The target was a putative thioesterase from Chromatiaceae, and the sequence shown may be one domain of it: MPVSTQVQPDSSVGCEPFEYQFRVALHDTDAARRLFFGHLFRHLHDAYELWMEALGFPVDMLIREGEILLPLIHAEADYRAPMHHGERIRVQLALSQREATRFTLAYRCLNDSNKLAATGLTRHCCIDPKRQKPISLPKTLAQALECRAVHRTTTGDPFDER
The binder was a 92-residue minibinder, which began as: GIENMSREELERKLREIAEVLKRFGIEMEFELPGDDRLRIRLDFRAFDPADPLDGLPPDFDPDDPDFRRLKFSPRHSHPALLIYIIRYFAKQ

Backbone model:
């Protein structure tokens, strides 16, 4: 019996993903009583705004102050299973990638049975609205994003645990 | 499942939406790889803060109370514009 095999993994490497919940409302659904795909992006955006508020950067304040904008430049969604009226959906959000002027967020949508019903991805670019050009993310925002990053396995999935 | 919409009908609706989104500088691509599977990709042109509402339907209302609950304005972001377009066409 090996004497040294009881070393615990370092549990300090992962932060839990930010989580947002919504219930599929009747007005979210199509004729089949399933979440209309366009409304998923609305709920992902709500999750994003709450994420930014938790980081100390409420989106409504950024817009009012007008020193930077963070427009969406790319989005993806993969609808794997229907989300029915009345289901509670848990949206987990994590930083996937950060560059000097842009960042990418990943989203997992879990249904009532804790199954992955959808995934999402959004990419945001930091822009100086007066010059209409990309600029570096403010240092405080960049630091806040990195504090919420999760560690990844070799698969590159930001939600994998080690 | 409880799927009622034919694959052909869903694909047609997605193409119609893609054509509308193109008018607003949003390129949408989609795939239907199986039952209940849908993949969507969206690419957004650079946001024009000088005229963010150019190309919107003439009956667009930027002061819609439901839109104000989303804590953003279509005048200032592509996510707001995307959400408004989707809600506008959902009312049709």
All structures and outcomes described here were computed, the outcomes being judged from the modelled interfaces, and none was measured by experiment.

## Variant 1: E3S + F44I + I86F

The first variant combined substitutions in the N-terminal loop (E3S), strand 2 (F44I) and helix 3 (I86F). It was predicted to bind more tightly than the starting design and became the incumbent, so all three changes were carried forward. In the starting design, the binder's Glu3 formed a salt bridge with the target's Arg34, while Ser3 made only marginal contact there. Ile44 kept its backbone pairing with target Ile73 and its contact with Leu72, but lost Phe44's contact with His74. Phe86 exchanged Ile86's contact with target Phe36 for contacts with Phe37 and Phe41, and kept Gly38. The pose also shifted, and binder Gly1 and Asn4 gained backbone hydrogen bonds to Arg34 and Asp30. The larger aromatic ring at 86 probably suited this phenylalanine-rich patch, although the three effects could not be separated.

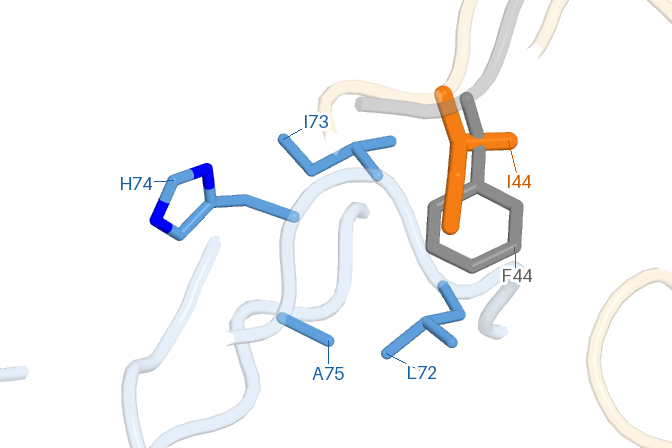
Close-up of F44I in strand 2, with the old side chain in gray, the new one in orange, and target residues Leu72, Ile73, His74 and Ala75 in blue. Only one of the repeated predictions is pictured each time, with dashes for its possible hydrogen bonds; only those that persist from model to model count as bonds in the text.

## Variant 2: P79Y + L82V

Two positions in helix 3 were changed together, and the calculation placed this variant level with the incumbent, which was retained. Pro79 had rested against the target's His45 and Leu72. Tyr79 kept both contacts, added Thr122 and His124, and made a hydrogen bond to the backbone of His45. Leu82 had only grazed Leu72, and the smaller Val82 lost even that. The additional contacts of the tyrosine brought no predicted gain, and the contacts do not show why.

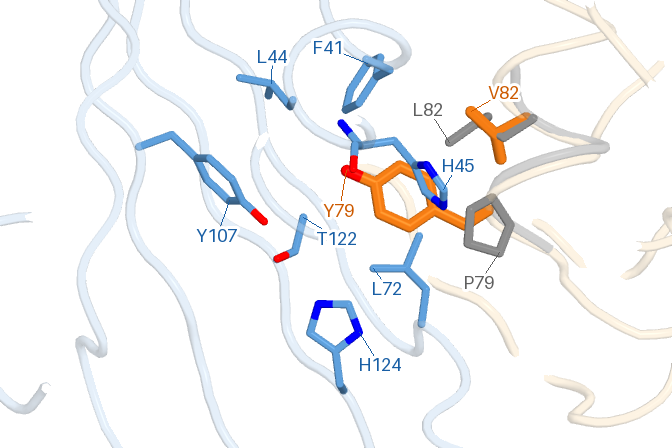
Close-up of P79Y and L82V in helix 3, with target residues Phe41, Leu44, His45, Leu72, Tyr107, Thr122 and His124.

## Variant 3: L14M + R37K + I83E

This variant changed helix 1 (L14M), the loop before strand 2 (R37K) and helix 3 (I83E). It performed about as well in silico as the incumbent, which stayed in place. Met14 preserved Leu14's contact with target Phe37. Lys37 still touched Arg80 but lost the salt bridge that Arg37 had made with Asp78. Ile83 had lain against the target's Arg42, whereas Glu83 formed a salt bridge with that arginine and a hydrogen bond with His39. The new charge pairing at 83 may have offset losses elsewhere, including the backbone hydrogen bonds of Gly1 and Asn4.

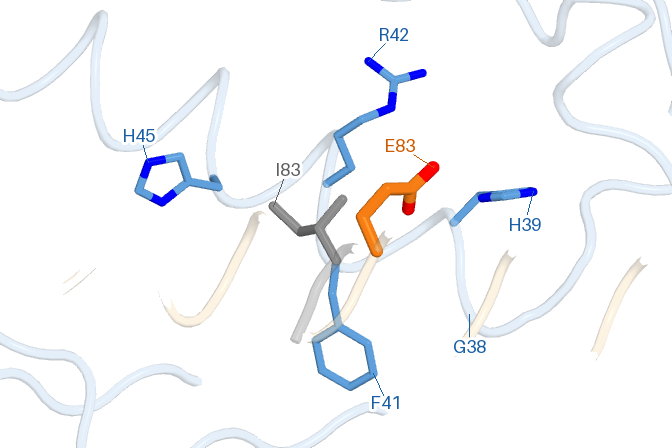
Close-up of I83E in helix 3, with target residues Gly38, His39, Phe41, Arg42 and His45.

## Variant 4: A46L + I83F

A loop substitution after strand 2 (A46L) was joined to another change at helix 3 position 83 (I83F). The pair outperformed the incumbent in silico and replaced it, so Leu46 and Phe83 were carried forward with the earlier three changes. Ala46 had made no steady contact with the target, while Leu46 reached Pro71, Ile73 and Ile127. Phe83 kept Ile83's contact with Arg42 and added Phe41 and His45. Both changes placed more nonpolar surface against the target, which probably accounts for the predicted gain, but their shares remain unknown.

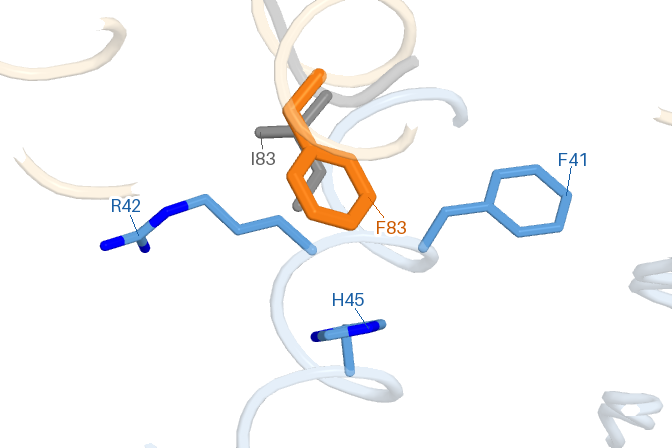
Close-up of I83F in helix 3, with target residues Phe41, Arg42 and His45.

## Variant 5: I17H + L42V

One substitution lay in helix 1 (I17H) and the other in strand 2 (L42V). Together they were predicted to bind far more weakly, and the incumbent was kept. Ile17 had pressed against the target's Phe37, and His17 made no steady contact. Val42 retained the backbone hydrogen bonds with His74 and Ala75, but its shorter side chain no longer met Phe41 or Ala75. The shared loss of nonpolar contact is a likely reason, though the pair does not show which position mattered more.

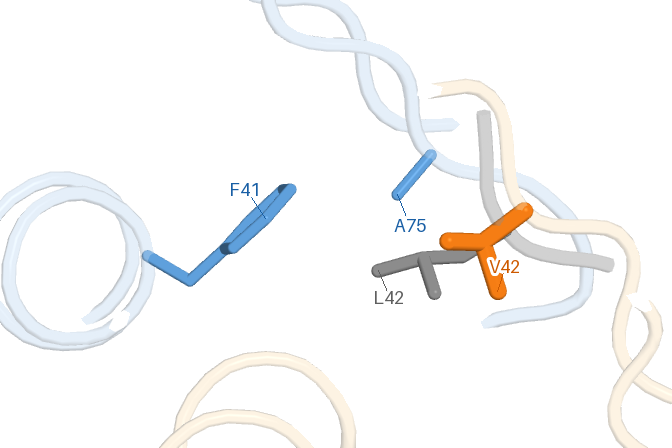
Close-up of L42V in strand 2, with target residues Phe41 and Ala75.

## Variant 6: R41M + L42Y

These substitutions occupied neighboring positions in strand 2, and the calculation strongly disfavored them; the incumbent stood. Met41 touched the same target residues as Arg41, His74 and Glu76. Tyr42 likewise retained Leu42's contacts with Phe41 and Ala75, together with its backbone hydrogen bonds. The only recorded loss was the contact between binder Arg37 and target Arg80. The contacts therefore do not explain so large a drop, although the bulkier, more polar tyrosine may have fitted poorly.

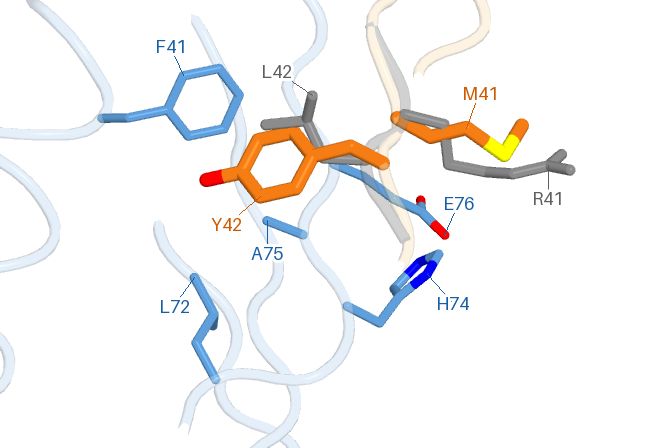
Close-up of L42Y and R41M in strand 2, with target residues Phe41, Leu72, His74, Ala75 and Glu76.

## Variant 7: R37P + I40M

With one change in the loop before strand 2 and one within the strand, this variant was predicted to bind about as tightly as the incumbent, which was not displaced. Pro37 could not replace Arg37's salt bridge with the target's Asp78 and made no steady contact. Met40 still touched Phe37 and Tyr79 but not Phe41, and its backbone paired with Tyr79 instead of Ala77. The whole pose had shifted, and binder Arg41 now reached Asp78. This rearrangement may have compensated for the lost contacts.

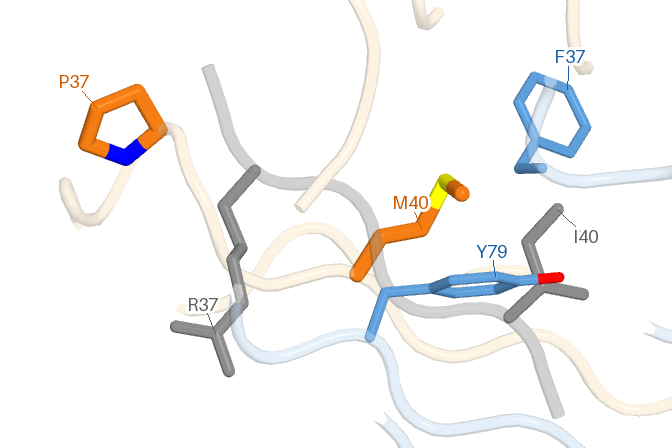
Close-up of I40M and R37P, with the old binder laid onto the new pose, and target residues Phe37 and Tyr79.

## Variant 8: L42F + F83I + F86L

Three nonpolar side chains were exchanged for other nonpolar ones, in strand 2 and helix 3. The variant underperformed the incumbent in silico and was not adopted. Phe42 kept all of Leu42's contacts with the target. Ile83 lost Phe41 while keeping Arg42 and His45, and Leu86 lost Phe36 while keeping Gly38 and Phe41. The reduced aromatic surface on helix 3 probably contributed, but a share from L42F cannot be excluded.

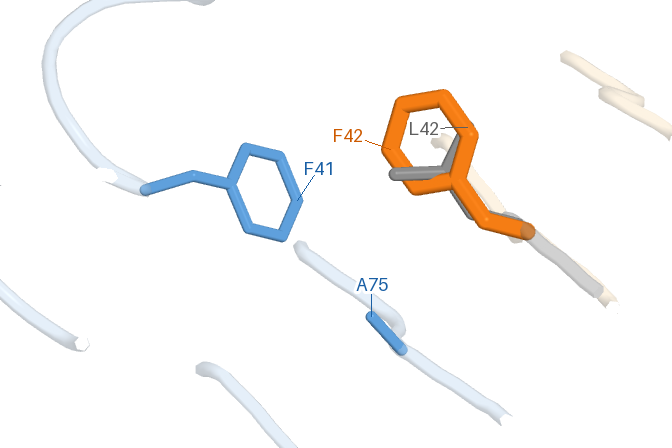
Close-up of L42F in strand 2, with target residues Phe41 and Ala75.

## Variant 9: L14F + R41H + L42F

This variant paired a helix 1 substitution (L14F) with two in strand 2 (R41H and L42F). It was predicted to bind far more weakly, leaving the incumbent in place. Phe14 still met the target's Phe37, and Phe42 again matched Leu42's contacts with Phe41 and Ala75. His41 kept Glu76 but lost His74. Away from these sites, binder Ile2 lost Arg80 and Ala81, and Leu10 lost Phe37. Added bulk at 14 and 42 may have disturbed the fit, but the contacts do not settle the cause.

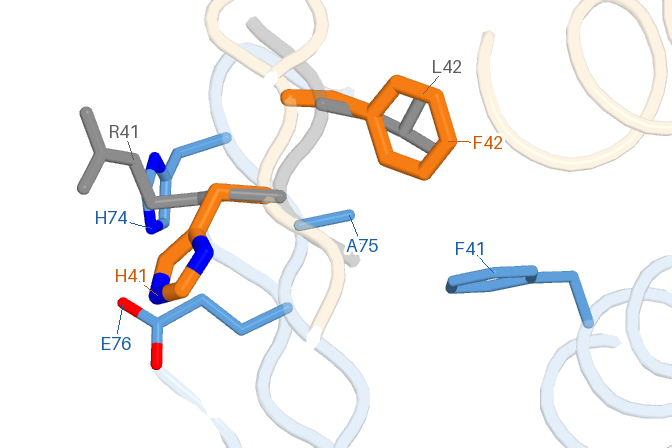
Close-up of L42F and R41H in strand 2, with target residues Phe41, His74, Ala75 and Glu76.

## Variant 10: D43I + R87L + F89R

The changes fell in strand 2 (D43I) and helix 3 (R87L and F89R), and the calculation disfavored them by a wide margin. The incumbent was unchanged. Asp43 had hydrogen-bonded with the target's His74, a bond that nonpolar Ile43 could not make, and the neighboring Leu42 also lost its backbone hydrogen bond to His74. Leu87 gave up Arg87's contact with His39, though Arg89 took up a contact with the same histidine. Loss of polar bonding at His74 is a plausible factor, but no single substitution was isolated.

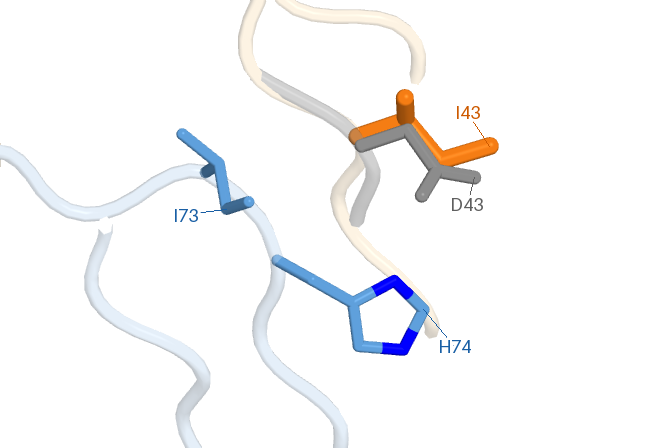
Close-up of D43I in strand 2, with target residues Ile73 and His74.

## Variant 11: L38D + I40M

Both substitutions were in strand 2, and the variant came out roughly equal to the incumbent, which was retained. Leu38 had touched the target's Phe37 and Tyr79 and paired with Tyr79 through its backbone. Asp38 made only slight contact, near Tyr79 to Pro82. Met40 took over the backbone pairing with Tyr79, as it had beside R37P, and again the pose shifted. Binder Arg37 lost its salt bridge with Asp78, while Arg41 gained one, an exchange of like for like that may have helped to hold the prediction level.

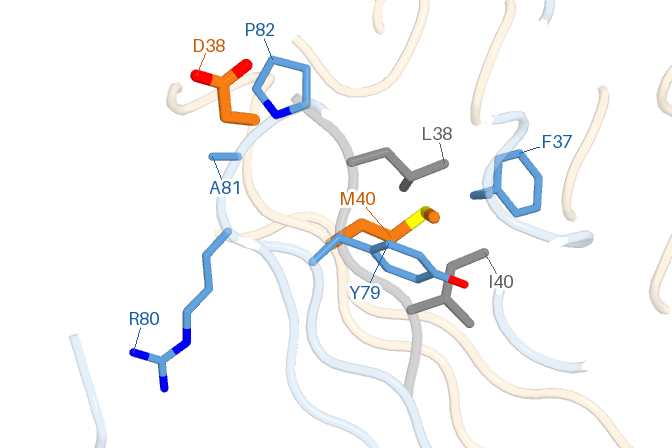
Close-up of I40M and L38D, with the old binder laid onto the new pose, and target residues Phe37, Tyr79, Arg80, Ala81 and Pro82.

## Variant 12: R41Y + I44E

Two strand 2 positions were altered, and the result was predicted to bind far more weakly than the incumbent, which remained. Tyr41 kept Arg41's contact with the target's Glu76 but lost His74. Glu44 retained the backbone pairing and contact with Ile73 but lost Leu72. A charged side chain was probably ill suited to this nonpolar patch, though R41Y may also have contributed.

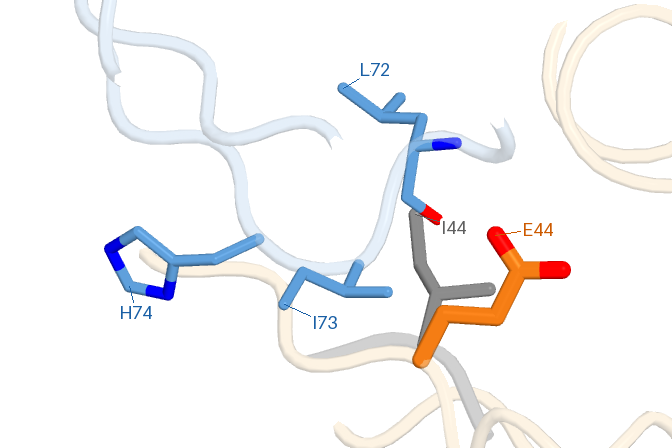
Close-up of I44E in strand 2, with target residues Leu72, Ile73 and His74.

## Variant 13: R41M + S77V + F83L

Strand 2, the loop before helix 3 and helix 3 itself each received one substitution. The variant was predicted to bind more weakly, so the incumbent was kept. Met41 held Glu76 but not His74, and Val77 lost Ser77's contact with the target's Pro71. Leu83 touched only Arg42, where Phe83 had also met Phe41 and His45. Binder Arg39 lost its salt bridge with Asp78 as well. The smaller side chain at 83 probably contributed, as a similar loss had accompanied F83I.

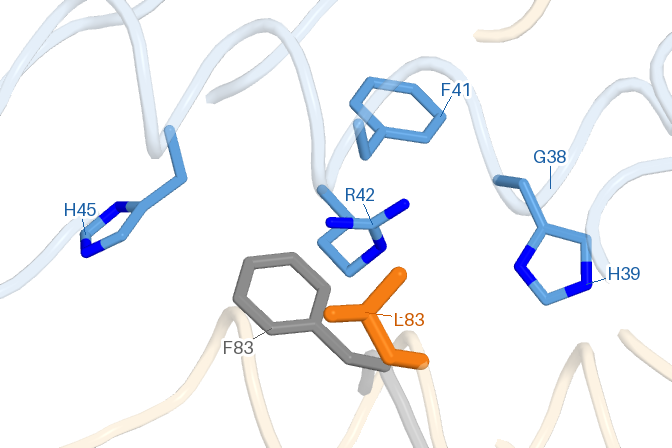
Close-up of F83L in helix 3, with target residues Gly38, His39, Phe41, Arg42 and His45.

## Variant 14: R41A + K71H + A90S

This variant changed strand 2, a loop and helix 3, and was predicted to match the incumbent without replacing it. Ala41 had only slight contact where Arg41 had touched His74 and Glu76. His71 made no steady contact, whereas Lys71 had sat close to the target's Arg64, a residue of like charge. Ser90 kept Ala90's contacts with Phe36 and His39. Relief of the charge repulsion at 71 may have balanced the contact lost at 41.

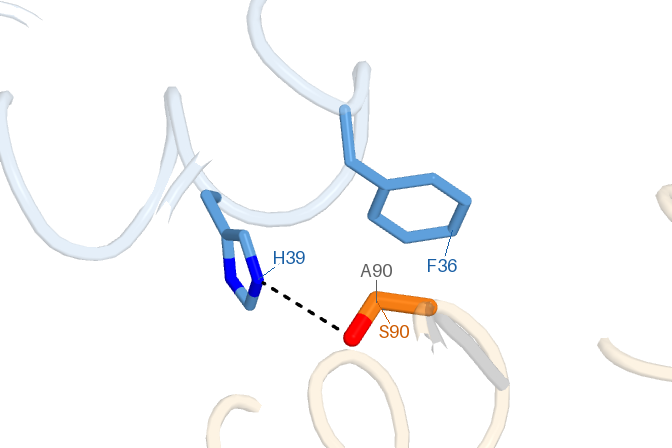
Close-up of A90S in helix 3, with target residues Phe36 and His39.

## Variant 15: L38D + I40M + L42V

Three alternating positions in strand 2 were substituted, and the calculation neither favored nor disfavored the result against the incumbent, which was retained. The pose shifted. Asp38 formed a salt bridge with the target's Arg34, and Met40 paired with Tyr79. Val42 took over the former contacts of Ile40, meeting Phe37, Phe41 and Tyr79 and pairing with Ala77. Valine at 42 was thus accommodated in the shifted pose, probably because it found a new nonpolar site there.

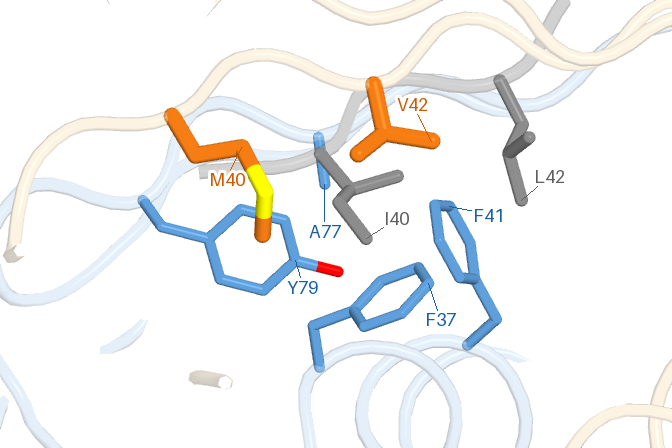
Close-up of L42V and I40M, with the old binder laid onto the new pose, and target residues Phe37, Phe41, Ala77 and Tyr79.

## The final design and what the target favored

The best design overall was the incumbent established by A46L + I83F, which also carried E3S, F44I and I86F: GISNMSREELERKLREIAEVLKRFGIEMEFELPGDDRLRIRLDIRLFDPADPLDGLPPDFDPDDPDFRRLKFSPRHSHPALLFYIFRYFAKQ

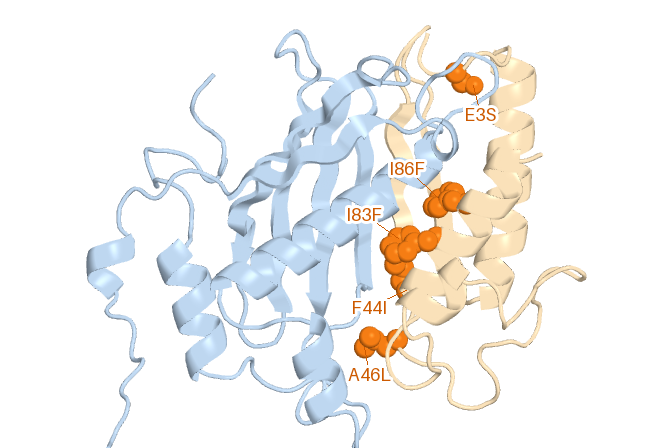
The whole final complex, with the target in pale blue, the binder in pale orange, and the side chains that differ from the start shown as orange spheres.

The predictions favored a binder that covered the target's Phe36, Phe37 and Phe41 with nonpolar side chains while its strand 2 paired with the target strand from Ile73 to Tyr79. On helix 3, phenylalanine was favored at 83 and 86. Smaller residues at 83 accompanied weaker predictions twice, and glutamate there, tested before phenylalanine, only held level. On helix 1, position 17 appeared to need a nonpolar residue, while methionine was tolerated at 14.

In strand 2, leucine was the safest choice at 42: aromatic replacements always accompanied losses, and valine held level only when the pose shifted. Isoleucine at 44 and leucine at 46 suited the nonpolar surface around Leu72, Ile73 and Ile127, and a charge at 44 was best avoided. Aspartate at 43 was worth keeping for its hydrogen bond with His74. Arginine at 37 and 39 could pair with Asp78, although changes at 37 were tolerated. Position 41 seemed permissive, since alanine cost nothing overall. Most of these substitutions were tested in combination, so the lessons for single positions remain provisional.